Q: How does a nanobody grip a site where exposed hydrophobic side chains lie among charged ones, much of it on loops? That is the problem posed by this ThiJ/PfpI domain protein from Methanomicrobiaceae.

The target sequence is: MKVLFVIAPLRYREEEFEVTARMLSDAEIEYDVASTKTGVCIGMMGGEQEAGLEISKAVEKDYDALILIGGLGARDFLWADDDLCRLTKEFGDAGKVIAAICHAPVIVARAGVLKGRQATVFESRASLKLLEDGGANYVNIPVVSDMNIITANHPVAAKQFAEAILEKLGC

The starting nanobody is: QLQLVESGGGLVQAGGSLRLSCTASGSYKLIGWFRQGPGKEREFVAVIVGRSGELYYVDSVKGRFTISRDNAKNTLYLQMNSLKSEDTAVYYCAALGPGYRGREYWGKGTRVTVSS

Backbone model:
């Protein structure tokens, strides 16, 4: 079993990635990390994480789940990334697990995957508008699971977010 | 403790150019320019990664703005060409200090006004 993490090249949220990746690794789930470029990504607090893959070169068939990490960098680099929008739609069309935390649920909404689905997001005027534009029903709780889609609204929910992912993956 | 001192803001006509400077008093993991236009949220403009020198730009300034630095003077520059009215903002120099859980440092800002 292998999953794909996506983080922004700058200002991804370290806790969201680190807690989730640690819990998946403890469950013996392998993962790759993609970003807009390969190389070292720098988090909001100076954490470092290598991205071994560009989003544009990621192949949906290689993975059992897509995990989108938030942070201010997700807003700045990932919300408008067309390759990520396409990739996210491909995972949705395949009925695979898609999980997104903090600012990242906007990406899933933009891909059309959240139409008529319950979802949460880091609350701001922009994020709520974009979630609604994508046809999602906003629910103000830390983690929302709706079929194969998991959304979470804050880095403090990172453990609950990872638990929901593991449950959907049969772990 | 990292200090950031900006300069170079002013009034310029559309199509014109302006160069901003920021002198840093110490080391950083990231350094760059952010801006806040009237009635808008602060947005990233351009960033240099301290160790690698890798450059990042917001799409709206690509091809028009160039971020650079002089490591001997510990000074960051933003060359702004082909300025548009949409570039009107207060421009802030900002840096992330070294290490994990590095502190953010912000300059006081320098105003750029682009007239038609």
């Amino acid at each position: 079993m292998k999953v794909l993490f996506v983080i922004a090249p700058l200002r991804y949220r370290e806790e969201e990635f680190e807690v989730t990746a640690r819990m998946l690794s403890d469950a013996e789930i392998e993962y790759d990390v993609a970003s807009t470029k390969t190389g070292v990504c720098i988090g909001m607090m100076g954490g470092e994480q290598e991205a071994g893959l560009e989003i544009s070169k990621a192949v949906e068939k290689d993975y059992d789940a897509l995990i989108l990490i938030g942070g201010l960098g997700a807003r700045d680099f990932l919300w408008a990334d067309d390759d990520l929008c396409r990739l996210t739609k491909e995972f949705g069309d395949a009925g695979k697990v898609i999980a997104a935390i903090c600012h990242a649920p906007v990406i899933v909404a933009r891909a059309g995957v959240l139409k008529g689905r319950q979802a949460t997001v880091f609350e701001s005027r922009a994020s709520l508008k974009l979630l609604e534009d994508g046809g999602a029903n906003y629910v103000n709780i830390p983690v929302v699971s709706d079929m194969n889609i998991i959304t979470a609204n804050h880095p403090v929910a990172a453990k609950q977010f990872a638990e929901a992912i593991l449950e959907k993956l049969g772990c | 403790q990292l200090q950031l001192v900006e300069s170079g803001g002013g009034l310029v006509q559309a199509g014109g150019s302006l160069r901003l400077s920021c002198t840093a008093s110490g080391s950083y993991k990231l350094i760059g320019w952010f801006r806040q236009g009237p009635g808008k949220e602060r947005e990233f403009v351009a960033v240099i990664v301290g160790r690698s020198g890798e450059l990042y730009y917001v799409d709206s300034v690509k091809g028009r703005f160039t971020i650079s630095r002089d490591n001997a003077k510990n000074t960051l520059y933003l060359q702004m060409n082909s300025l548009k009215s949409e570039d009107t903002a207060v421009y802030y120099c900002a840096a992330l200090g070294p290490g994990y859980r590095g502190r953010e440092y912000w300059g006081k800002g320098t105003r750029v006004t682009v007239s038609s």

A: It has to cover the greasy patches while finding partners for nearby charges and backbone groups. Every structure and binding outcome here is computed, and none is backed by experiment. Numbering runs sequentially along each chain, with no antibody scheme, and each candidate is compared with the parent sequence, meaning the best design so far.

Q: What does the mutation Pro98Ala do in the binder's CDR3 loop?

A: Predicted binding is stronger, and this becomes the parent sequence. Neither proline nor alanine keeps steady contact with the target. Elsewhere, binder Lys29 leaves target Ile42, and binder Arg101 loses a backbone hydrogen bond to target Met45, so the contacts do not explain the gain. Removing proline's constraint may let the loop settle differently.

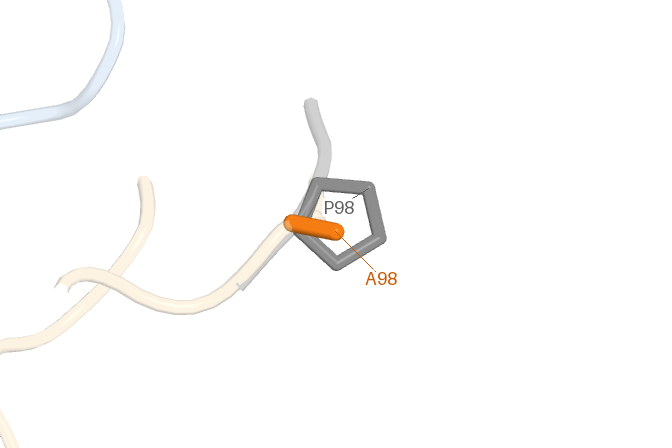
Pro98Ala is shown with the old side chain gray and the new one orange, while target residues, blue in close-ups, are too distant to appear. Throughout, dashed lines are the polar contacts of just the one model drawn; the description keeps to bonds found in a majority of the models.

Q: And Leu30Met/Glu54Thr/Leu96Val, with one mutation in each CDR?

A: That gives a large predicted loss, so the parent sequence stays. Met30 keeps leucine's contacts with target Leu10 and Ile42. Thr54, however, gives up a salt bridge to target Lys37, and where Leu96 rests against target Met44 and Met45, the shorter valine only grazes Gly46. New links from binder Leu55 to target Lys37 and binder Arg101 to target Glu18 evidently do not compensate. No single mutation can be blamed.

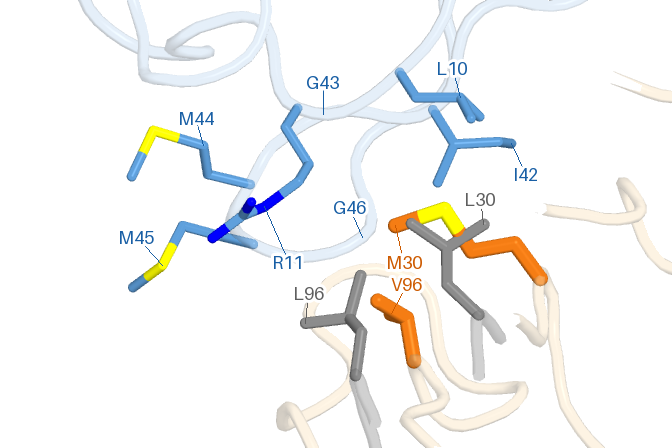
Leu30Met and Leu96Val are shown with target Leu10, Arg11 and the stretch from Ile42 to Gly46.

Q: How does Arg101Lys, in CDR3, fare?

A: Predicted binding is essentially unchanged, and the mutation is not kept. In the parent sequence, Arg101 forms a salt bridge with target Glu15 and lies against target Met45. Lysine retains the positive charge but loses the bridge and only brushes Met45.

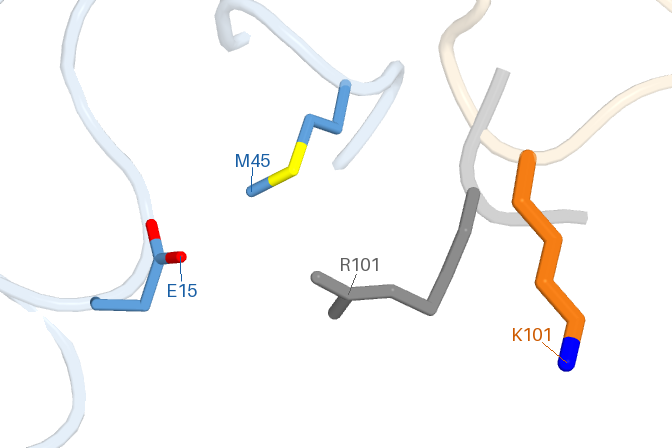
Arg101Lys is shown beside target Glu15 and Met45.

Q: What if Arg101Leu removes that charge?

A: The modelled interface is about as good as before, and the parent sequence stands. Leucine cannot pair with target Glu15 and hardly reaches Met45. The salt bridge from binder Lys29 to target Glu48 also disappears, which suggests that neither charge pair is essential.

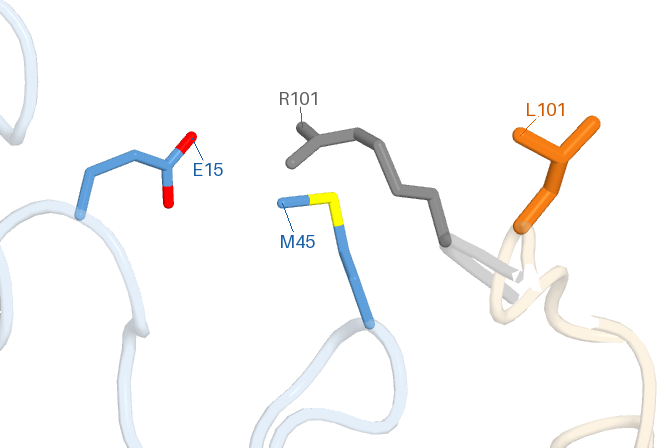
Arg101Leu appears with target Glu15 and Met45.

Q: What about the neighbouring mutation, Gly102Met?

A: It is predicted to weaken binding and is dropped. Gly102 makes a backbone-to-backbone hydrogen bond with target Met45, which methionine replaces with a glancing contact. Binder Arg101 also comes off Met45, although binder Lys29 gains contact with target Glu48. Having no side chain may be what lets glycine bring the two backbones together.

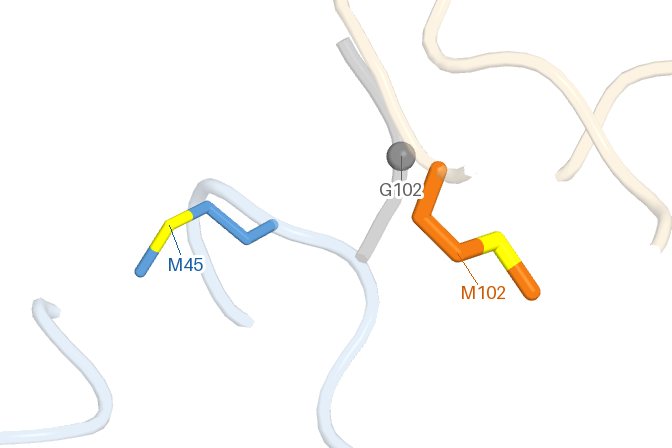
Gly102Met is shown next to target Met45.

Q: How does the neutral, polar substitution Arg101Gln compare?

A: Predicted binding stays about level, so arginine remains. Glutamine also loses the bridge to target Glu15 and most of the contact with Met45. Charged, hydrophobic and polar replacements all behave alike, suggesting that this side chain contributes little.

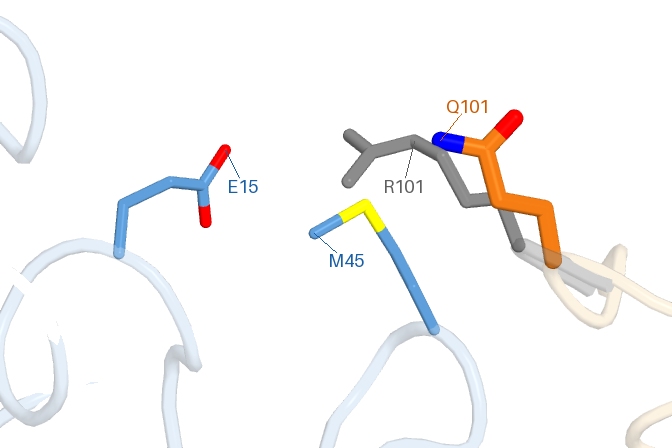
Arg101Gln is drawn with target Glu15 and Met45.

Q: What happens with Glu54Asp in CDR2?

A: There is no clear predicted gain or loss, and the parent sequence is retained. Glutamate lies against target Lys37 and forms a salt bridge with it, whereas aspartate, one carbon shorter, holds no lasting target contact. That bridge appears dispensable, perhaps because exposed charges are already well served by water.

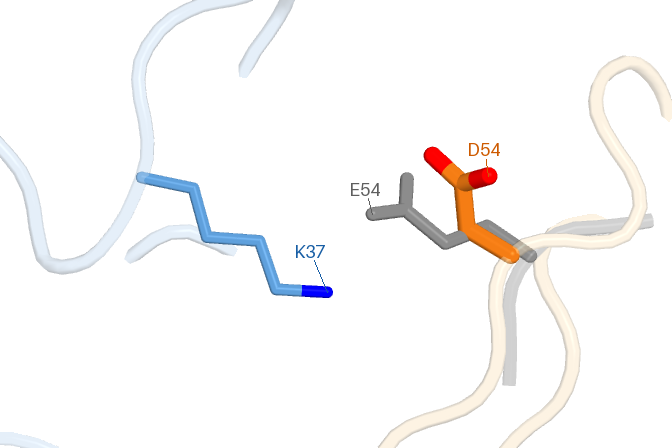
Glu54Asp is shown with target Lys37.

Q: And Gly50Ala, in the same loop?

A: The modelled interface improves, and Ala50 joins Ala98 in the parent sequence. Neither glycine nor alanine touches the target consistently, so contacts offer no explanation. Alanine restricts backbone freedom and might steady CDR2, but that is an inference.

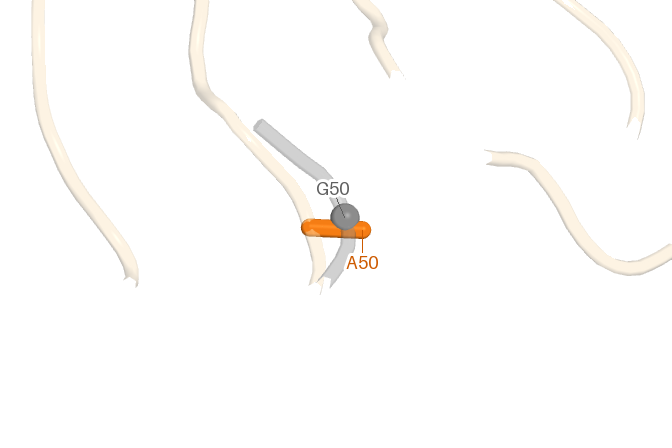
Gly50Ala is shown with no target residue near enough to be drawn.

Q: What comes of Leu30Trp/Glu54Ile/Arg101Tyr?

A: Predicted binding is improved, and all three mutations are carried forward. Leu30 contacts target Leu10 and Ile42, while tryptophan sits against Leu10 and Arg11. Its broad ring could suit both a hydrophobic neighbour and arginine's flat charged group.

Ile54 trades the salt bridge with target Lys37 for a light touch, while the backbone of binder Leu55 gains a hydrogen bond to that lysine. Tyr101 only skims target Met45, where arginine makes fuller contact. Tryptophan is a plausible contributor, but this candidate cannot separate the three effects.

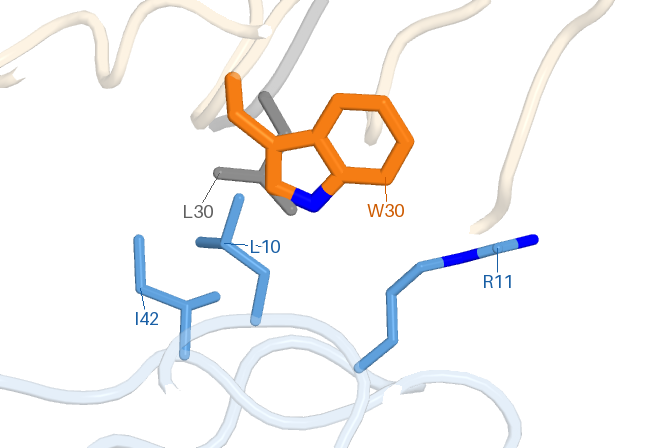
Leu30Trp is shown with target Leu10, Arg11 and Ile42.

Q: How does Tyr56Arg/Leu96Gln/Gly102Trp do?

A: The modelled interface deteriorates sharply, and the candidate is set aside. Tyr56, at the end of CDR2, nestles against target Pro9, Leu10, Lys37 and Phe77. Arginine keeps only Pro9, and binder Leu55 loses its bond to Lys37. Trp102 lies on target Met45 but lacks glycine's backbone hydrogen bond. Gln96 replaces leucine's faint contacts with hydrogen bonds to the backbone of target Gly43 and Met44, which do not rescue the combination.

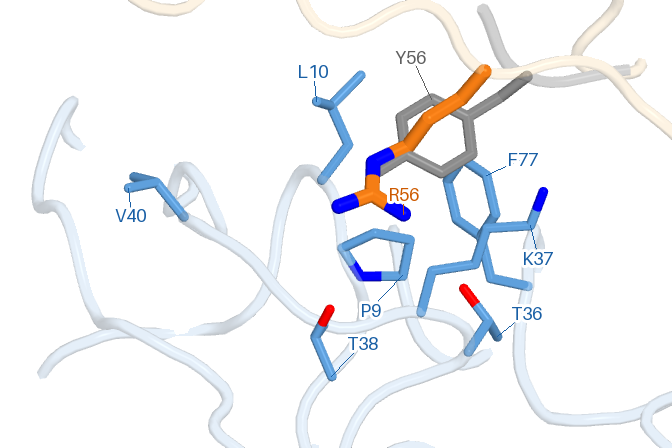
Tyr56Arg is shown amid target residues including Pro9, Leu10, Lys37 and Phe77.

Q: What about Tyr56Leu/Gly102Val/Glu104Asp?

A: Predicted binding is much weaker, so none of these is kept. Leu56 retains target Pro9, Leu10 and Lys37 but misses Phe77, tyrosine's aromatic partner. Val102 contacts target Met45 without the backbone bond, while Asp104 preserves glutamate's salt bridge to target Arg11. The losses at binder positions 56 and 102 are the likelier causes, though their shares are unknown.

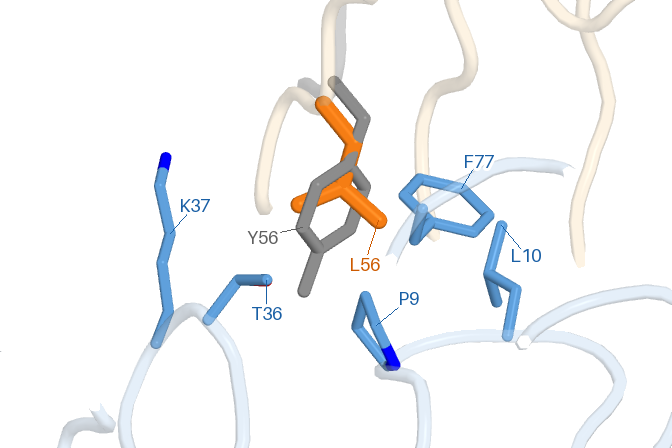
Tyr56Leu is drawn with target Pro9, Leu10, Thr36, Lys37 and Phe77.

Q: And Trp30Arg/Arg51Ile/Leu96Ile?

A: The predicted loss is large, and the parent sequence stays. This candidate cannot be placed reliably on the target, so its contacts are unknown. In the parent sequence, Trp30 covers target Leu10 and Arg11, Arg51 pairs with target Glu48, and Leu96 lightly meets the target loop around Met44. A new arginine near target Arg11 could be repelled, but that is conjecture.

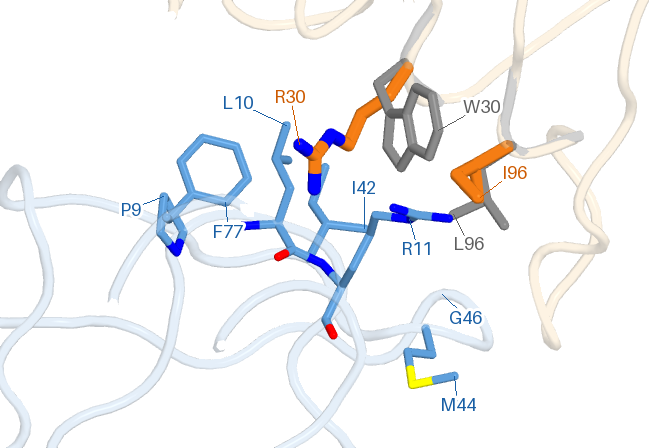
Trp30Arg and Leu96Ile are laid onto the parent sequence's pose, near target residues including Leu10, Arg11, Ile42 and Met44.

Q: What is the result of Arg51Gly/Leu96Ala/Arg103Lys?

A: Predicted binding is reduced, and the candidate is dropped. Gly51 loses the salt bridge to target Glu48, and Ala96 loses leucine's light contacts with target Ile42, Gly43, Met44 and Gly46. Binder position 103 has no stable contact with either side chain. Binder Lys29 picks up target Ile42 and a bridge to Glu48, apparently not enough. A looser CDR2 or lost bulk at position 96 could be responsible.

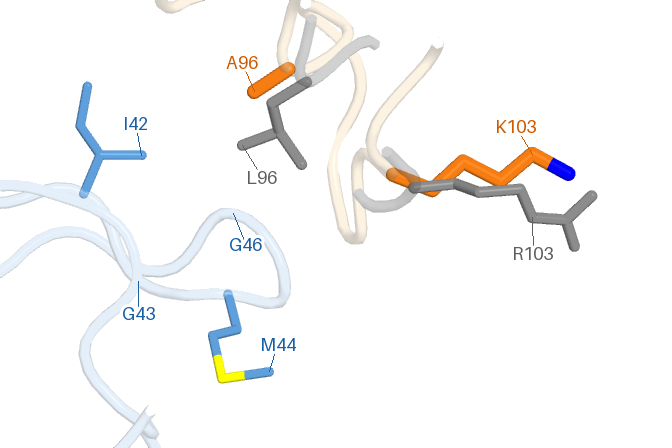
Leu96Ala and Arg103Lys are shown with target Ile42, Gly43, Met44 and Gly46.

Q: What does Tyr56Arg do alone?

A: It is predicted to weaken binding, so tyrosine stays. Arginine again keeps target Pro9 while losing Leu10, Lys37 and Phe77, and binder Leu55 again loses its backbone bond. A flexible positive side chain seems a poor substitute for a ring on this largely hydrophobic patch beside a lysine. The loss is smaller than with Tyr56Arg/Leu96Gln/Gly102Trp, suggesting that the other two mutations together add harm.

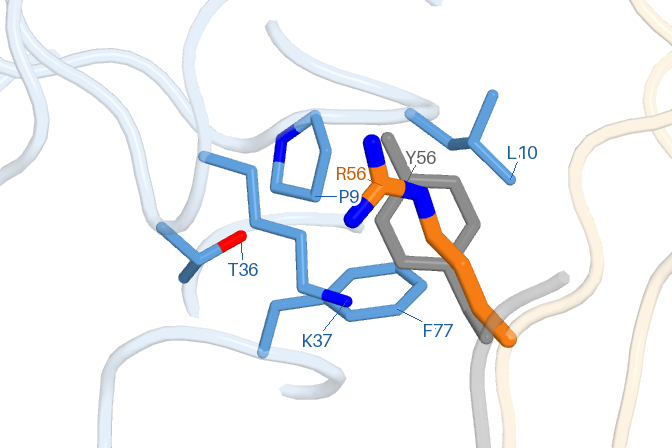
Tyr56Arg appears with target Pro9, Leu10, Thr36, Lys37 and Phe77.

Q: How does Arg51Lys fare?

A: Predicted binding is about the same, and the mutation is not adopted. Arginine's bridge to target Glu48 disappears, and lysine finds no steady partner. Losing that bridge is therefore unlikely, by itself, to explain the result for the candidate containing Arg51Gly.

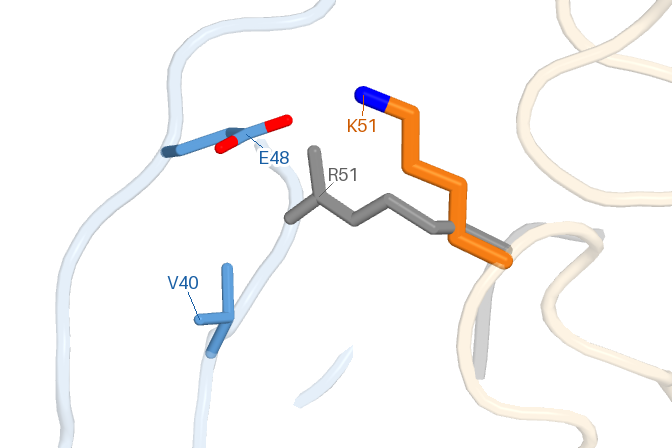
Arg51Lys is shown with target Val40 and Glu48.

Q: And Tyr101Phe?

A: The modelled interface holds steady, and the parent sequence stands. Both rings just brush target Met45, and binder Lys29 gains contact with target Ile42. Tyrosine's hydroxyl seems unimportant, in keeping with this position's tolerance.

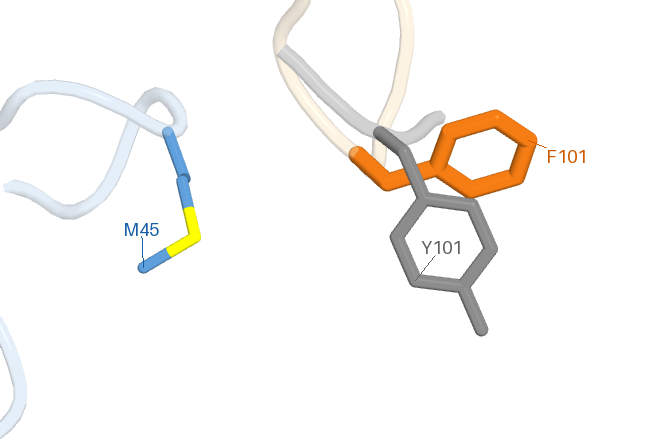
Tyr101Phe is shown beside target Met45.

Q: Which design is best overall?

A: It is the one carrying Leu30Trp/Gly50Ala/Glu54Ile/Pro98Ala/Arg101Tyr. Its predicted binding is much stronger than the starting nanobody's, and its interface is modelled with confidence.

Its sequence is: QLQLVESGGGLVQAGGSLRLSCTASGSYKWIGWFRQGPGKEREFVAVIVARSGILYYVDSVKGRFTISRDNAKNTLYLQMNSLKSEDTAVYYCAALGAGYYGREYWGKGTRVTVSS

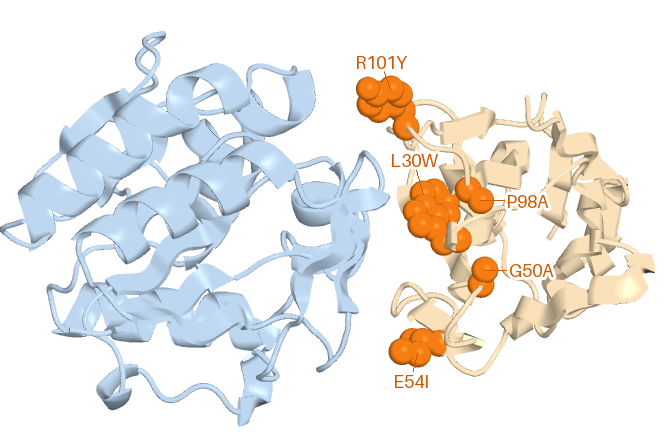
The whole final complex shows the target in pale blue and the binder in pale orange, with side chains that differ from the start as orange spheres.

Q: So what does this target want from a binder?

A: The predictions favor aromatic and hydrophobic cover around target Leu10 and Phe77. Binder Tyr56 has the clearest support, spanning target Pro9, Leu10, Lys37 and Phe77. Binder Trp30 covers target Leu10 and Arg11, though its benefit is seen only in combination. In the binder's framework, Phe34 meets target Arg11, Phe44 meets Asp76 and Phe77, and Val47 meets Leu10, but no candidate tests these three.

They also favor glycine at binder position 102, since every replacement tried loses the backbone bond to target Met45. Further hydrogen bonds join binder Lys29 to the backbone of target Gly46, and the backbone of binder Leu55 to target Lys37. Alanine is preferred at binder positions 50 and 98, possibly for loop shape.

Salt bridges from binder positions 51, 54 and 101 appear expendable, while the need for binder Glu104's bridge to target Arg11 is untested. Leucine is the safer choice at binder position 96, although its replacements lose ground only alongside other mutations. Above all, the predictions argue against giving up the ring at binder position 56 or adding bulk at 102.